# Swapping residues in a minibinder against a catalase

The starting design is a 63-residue, four-helix minibinder set against a helical face of a catalase from the Terrabacteria group, possibly one domain of the enzyme. All structures and binding effects described here are predictions; nothing was measured.

Target: MHLFKHLRTITRHHNKVMKYCFKCGLYKQGLFHDFSKLSRTEFFNGARFYLGTKSPHYAERQKKGYSEAWMHHKGRNKHHIEYWVDINMDTHKYEPVDMPNRYLAESICDRIAATEIYNGKNVKKEDALNYFYKEGKYLEMSQLTRERMEYLLKYYVIKGPKELFKFIKKNMRNLDTQIPMEVLDEGIIKE

Starting binder: MLEEILEEIRAERVEFLGKRFLENDDDDEDDDEVLNEFMRKSPAWKRFAELYGDEEDLEMVSQ

Binder helix 1 runs along the target's F43, L38, F35, M18 and F22. The following loop and helix 2 bring acidic side chains to the target's R12, K16, K19 and K23, while helices 3 and 4 gather around its F4.

## 1. V14I

Binder V14, in helix 1, only grazes target L31, F32 and F35. With isoleucine there, the mutant is predicted to bind better and is carried forward. I14 rests against target L31, so the extra carbon probably helps it reach this hydrophobic patch.

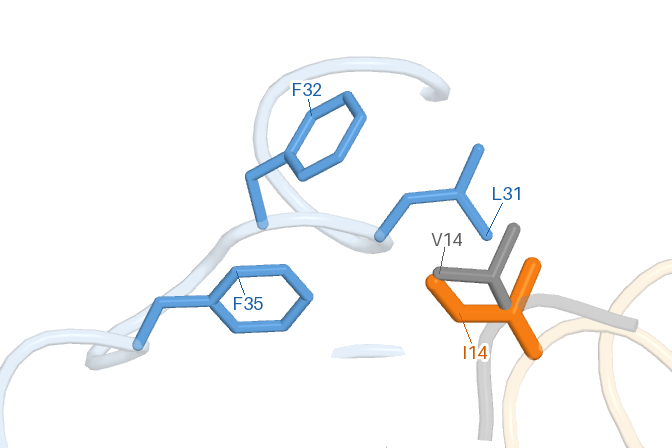
V14I beside target L31, F32 and F35, with the old side chain gray, the new one orange and target residues blue. These views use one predicted model apiece and draw its polar contacts as dashes; the text counts only contacts that most of the models share.

## 2. D31F and L35Q

In binder helix 2, D31 forms salt bridges with target K16 and K19, and L35 lies against target R8, T11 and R12. The pair comes out behind in the prediction. F31 touches the lysines but cannot offset their charge, while Q35 hydrogen-bonds to target T11 and N15 and leaves R8. Either loss could be responsible.

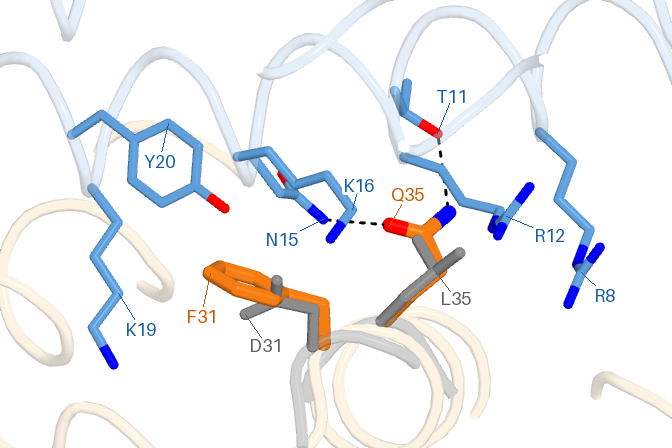
D31F and L35Q with target R8, T11, R12, N15, K16 and K19.

## 3. R20Y

Binder R20, in helix 1, has no lasting contact with the target. The mutant scores level with the best design so far and is set aside. Tyrosine finds no partner either, suggesting that this position lies outside the interface.

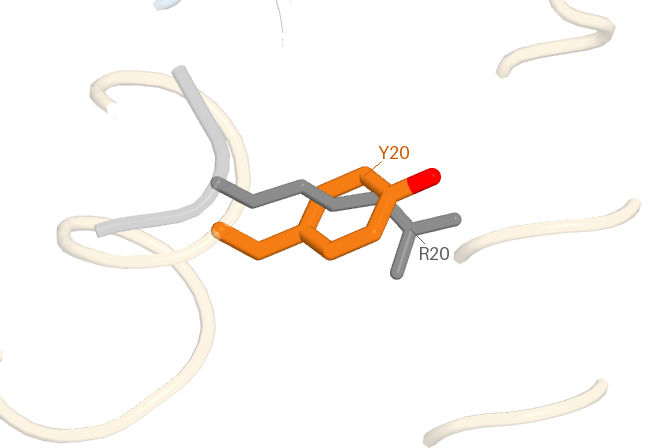
R20Y, with no target residue near enough to draw.

## 4. D57N

Binder D57, in helix 4, sits against target F4. Removing its charge is predicted to impair binding severely. N57 only brushes target K5, and binder M39 loses target F4 and R8. An acid may help position this helix beside the basic K5 and R8.

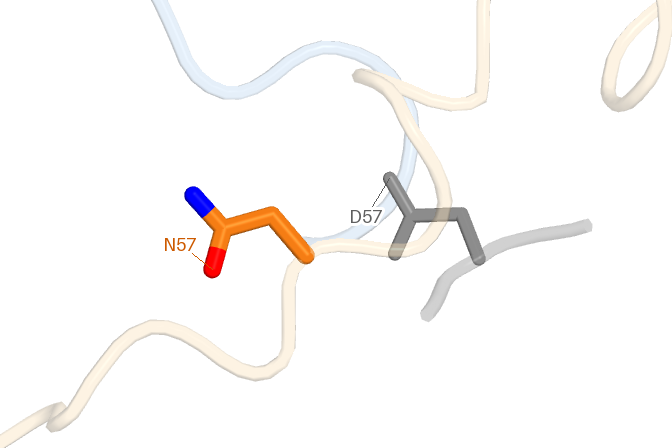
D57N, with the old binder overlaid on the new pose and no target residue in drawing range.

## 5. W45S

Binder W45, in helix 3, spans target F4, L7, R8 and T11. The serine mutant is inferior by the score. S45 makes only a glancing contact with F4, and probably leaves empty much of the space the broad ring filled.

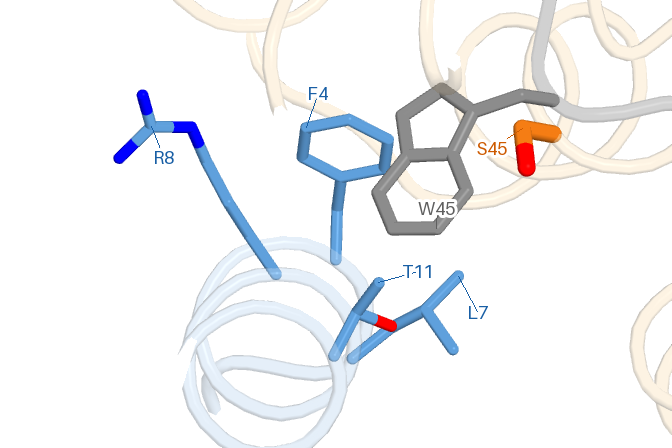
W45S with target F4, L7, R8 and T11.

## 6. M60D

Binder M60, in helix 4, leans on target F4 and R8. This mutant falls far behind in the prediction. D60 holds no target contact, and binder M39 also loses F4 and R8. Despite the nearby arginine, a short acid seems a poor substitute for a long nonpolar chain.

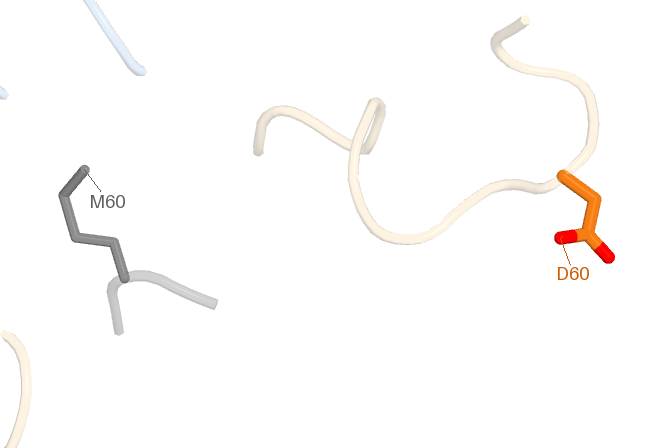
M60D, with the old binder superimposed on the new pose and no target residue close enough to show.

## 7. I9V and L17F

In binder helix 1, I9 skims target L7, while L17 meets target N15 and M18. Together the swaps are predicted to improve binding, and both are kept. V9 and F17 retain the same partners, and binder R13 gains a hydrogen bond to target T11. The larger ring may cover M18 better, but neither swap is tested alone.

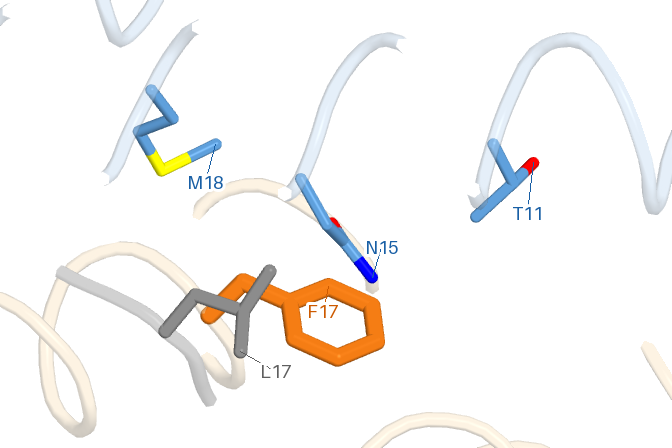
L17F with target T11, N15 and M18.

## 8. R13P

Binder R13, in helix 1, hydrogen-bonds to target T11 and H14. Predicted binding is essentially unchanged, so arginine stays. P13 still touches T11, and binder R10 picks up a hydrogen bond to H14. That may compensate, although proline usually strains a helix.

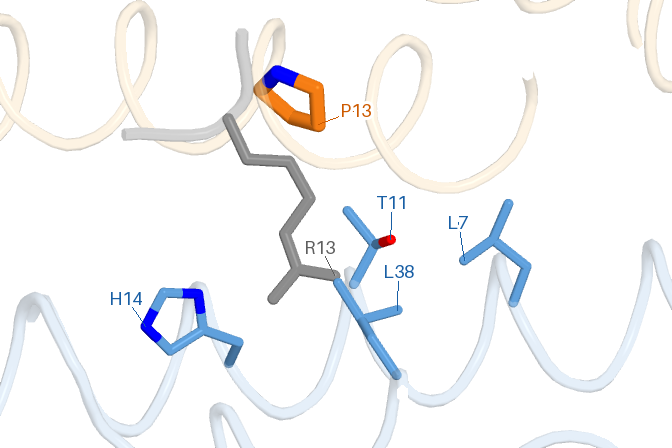
R13P with target L7, T11, H14 and L38.

## 9. R13A and D27G

These swaps remove binder R13's hydrogen bonds to target T11 and H14, and the salt bridge from binder loop residue D27 to target K23. The mutant scores far below the best design so far. A13 loses touch with the target, and G27 hardly reaches K23. Since proline was tolerated at 13, the cost may lie in losing all contact there, losing the acid, or loosening the loop.

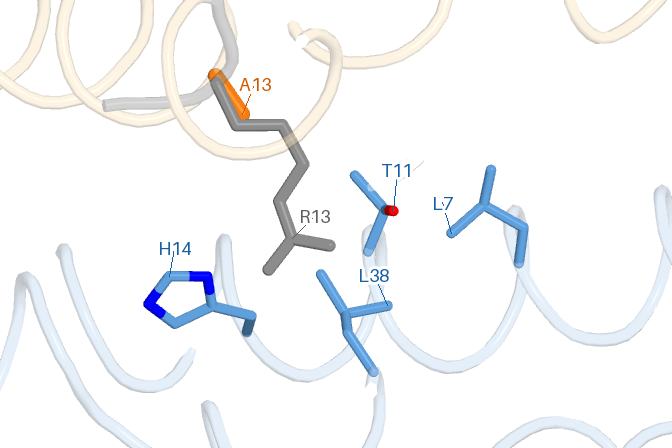
R13A with target L7, T11, H14 and L38.

## 10. D57L

In the best design so far, binder D57 touches target F4 and forms a salt bridge with K5. Leucine is predicted to bind worse. It keeps the F4 contact, but target K5 loses its bridges to both this position and binder D54. As with asparagine, a neutral side chain seems less suited to this basic neighborhood.

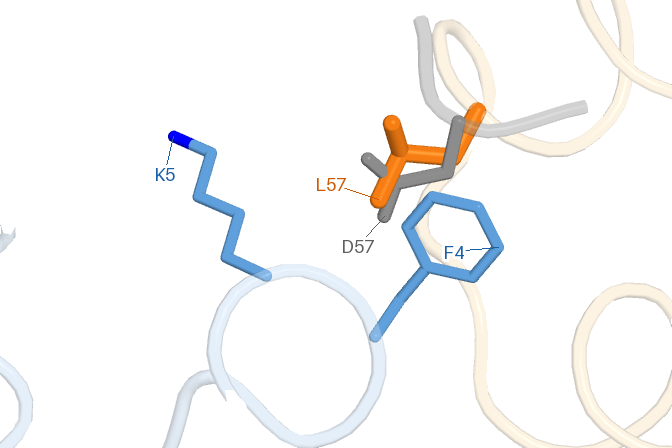
D57L with target F4 and K5.

## 11. I14L and Y52E

Binder I14 now contacts target F32, and binder Y52, in helix 3, covers target L3. The double mutant comes out behind in the prediction. L14 shifts to target L31 and F35, E52 stays against L3, and the salt bridges to target K5 disappear. A charge on that hydrophobic leucine is a plausible cost, though the swaps cannot be separated.

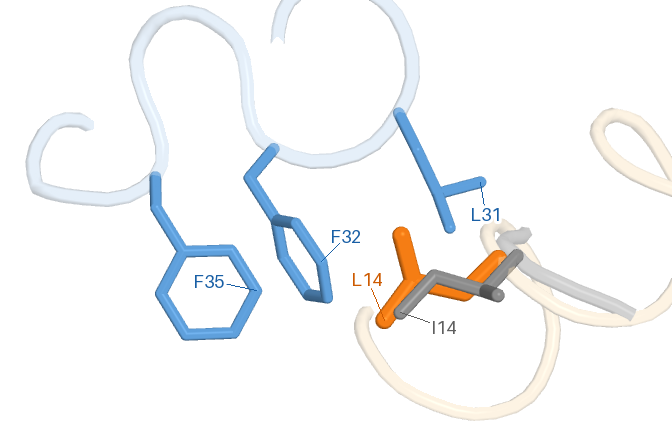
I14L with target L31, F32 and F35.

## 12. D54G

Binder D54, in the loop before helix 4, pairs with target K5. Glycine makes no appreciable difference to the prediction and is not adopted. G54 has no target contact, and binder D57 loses its K5 bridge too. These bridges therefore look dispensable, and cannot by themselves explain the preference for D57.

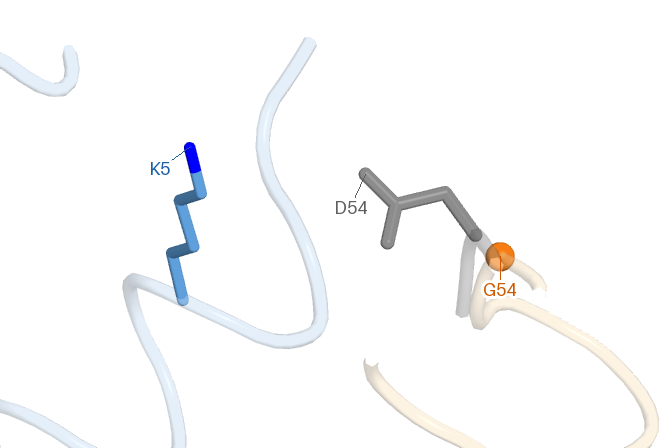
D54G with target K5.

## 13. M39Q

Binder M39, in helix 2, rests on target R8. The glutamine mutant is superior by the score and becomes the best design so far. Q39 only lightly touches target F4 and R8, while binder V9 and I14 settle against target L7 and L31. A polar amide may suit the arginine's surroundings, but the local contacts offer no clear explanation.

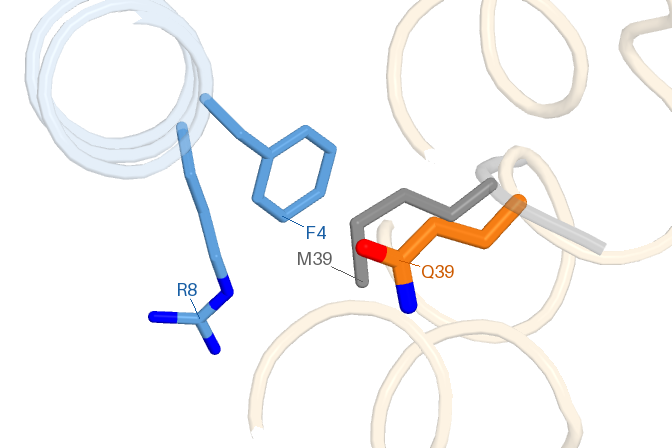
M39Q with target F4 and R8.

## 14. D57E and M60K

In binder helix 4, D57 contacts target F4 and K5, and M60 lies along R8. Changing both is predicted to impair binding. E57 keeps F4 but not the K5 bridge, K60 has no stable partner, and binder V61 loses F4. Lysine may be repelled by target R8, though the longer acid could also contribute.

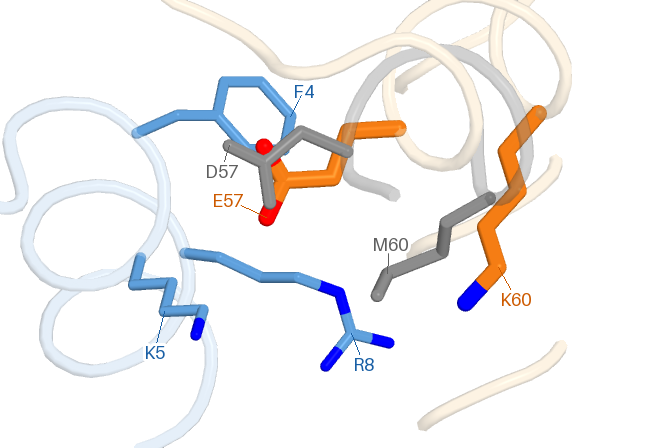
D57E and M60K with target F4, K5 and R8.

## 15. E3L and L22H

At opposite ends of binder helix 1, E3 pairs with target R40, and L22 sits against target F22 and Y27. The result is roughly a tie in the prediction, and neither swap is kept. The new leucine still touches R40, and histidine keeps both aromatic partners. Both sites may be tolerant, or the effects may cancel.

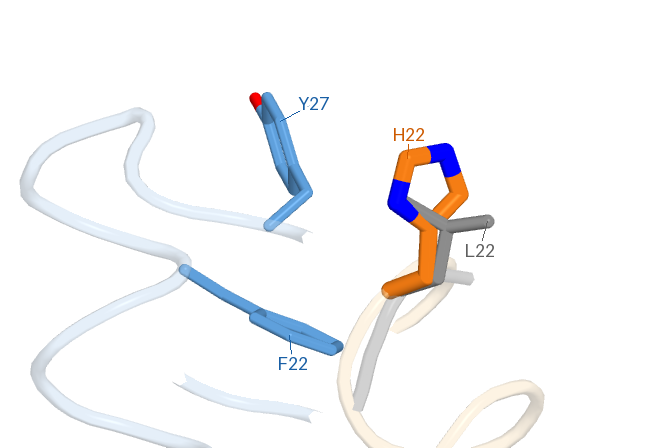
L22H with target F22 and Y27.

## 16. R13M and Q39M

Binder R13 hydrogen-bonds to target T11 and H14, while binder Q39 grazes target F4 and R8. With methionine at both positions, the mutant is predicted to bind much worse. M13 lies against target T11, H14 and F35, and M39 against F4 and R8, so added packing is no guarantee of a gain. Undoing M39Q probably contributes; the share due to R13M is unclear.

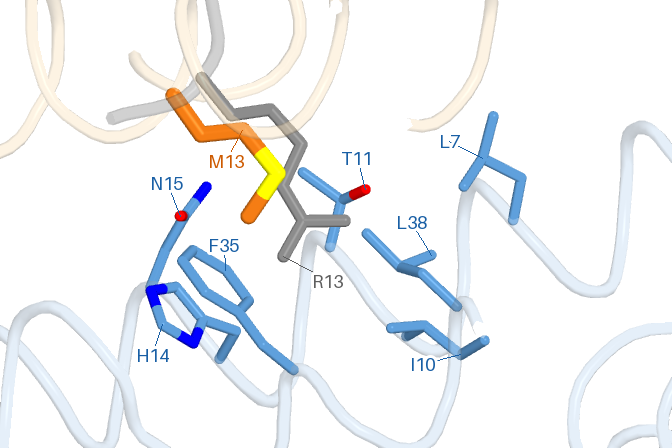
R13M amid target L7, I10, T11, H14, N15, F35 and L38.

## 17. L35K

Binder L35, in helix 2, nestles against target R8 and R12. Lysine scores far below the best design so far. K35 leaves both arginines and merely brushes target N15, while binder D32 loses its bridge to R12. The swap probably trades nonpolar contact with the arginine stems for charge repulsion.

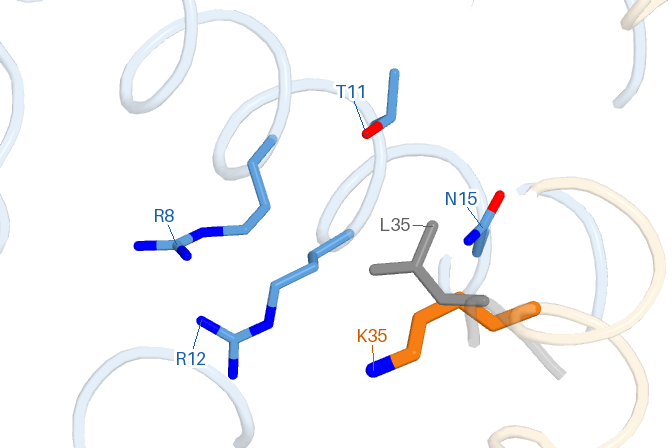
L35K with target R8, T11, R12 and N15.

## What this target wants from a binder

The best design overall carries I9V, V14I, L17F and M39Q. It is predicted to bind far better than the start, with a confidently modelled interface.

Final binder: MLEEILEEVRAERIEFFGKRFLENDDDDEDDDEVLNEFQRKSPAWKRFAELYGDEEDLEMVSQ

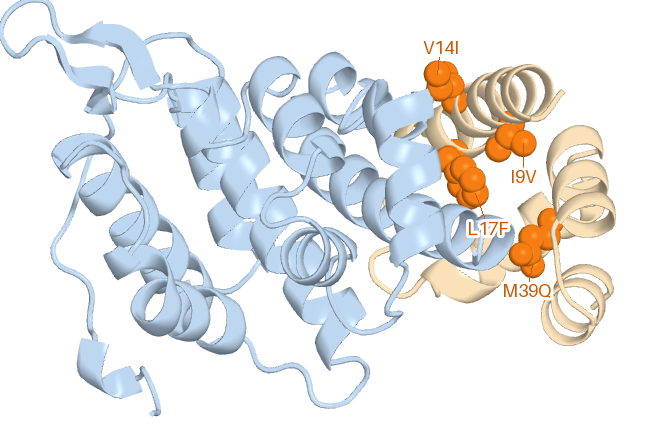
The final complex, with the target pale blue, the binder pale orange and side chains that differ from the start as orange spheres.

The predictions favor broad nonpolar cover around target F4, L7 and R8, with tryptophan at binder 45, methionine at 60 and leucine at 35. Binder F48 and F21 also make extensive contacts, though neither is tested. In helix 1, the favored choices are isoleucine at 14, facing target L31, and V9 together with F17, which faces target M18.

Among polar residues, the predictions favor aspartate at binder 57 and glutamine over methionine at 39. Binder D27 and D31, facing the target's lysines, look worth keeping, as does R13 beside target T11, although the losses at these positions all come from paired swaps. Binder positions 20 and 54 appear more forgiving.

The changes to avoid, by these predictions, are shrinking W45, neutralizing D57, and putting a charge at binder 35 or 60, especially a positive one beside the target's arginines.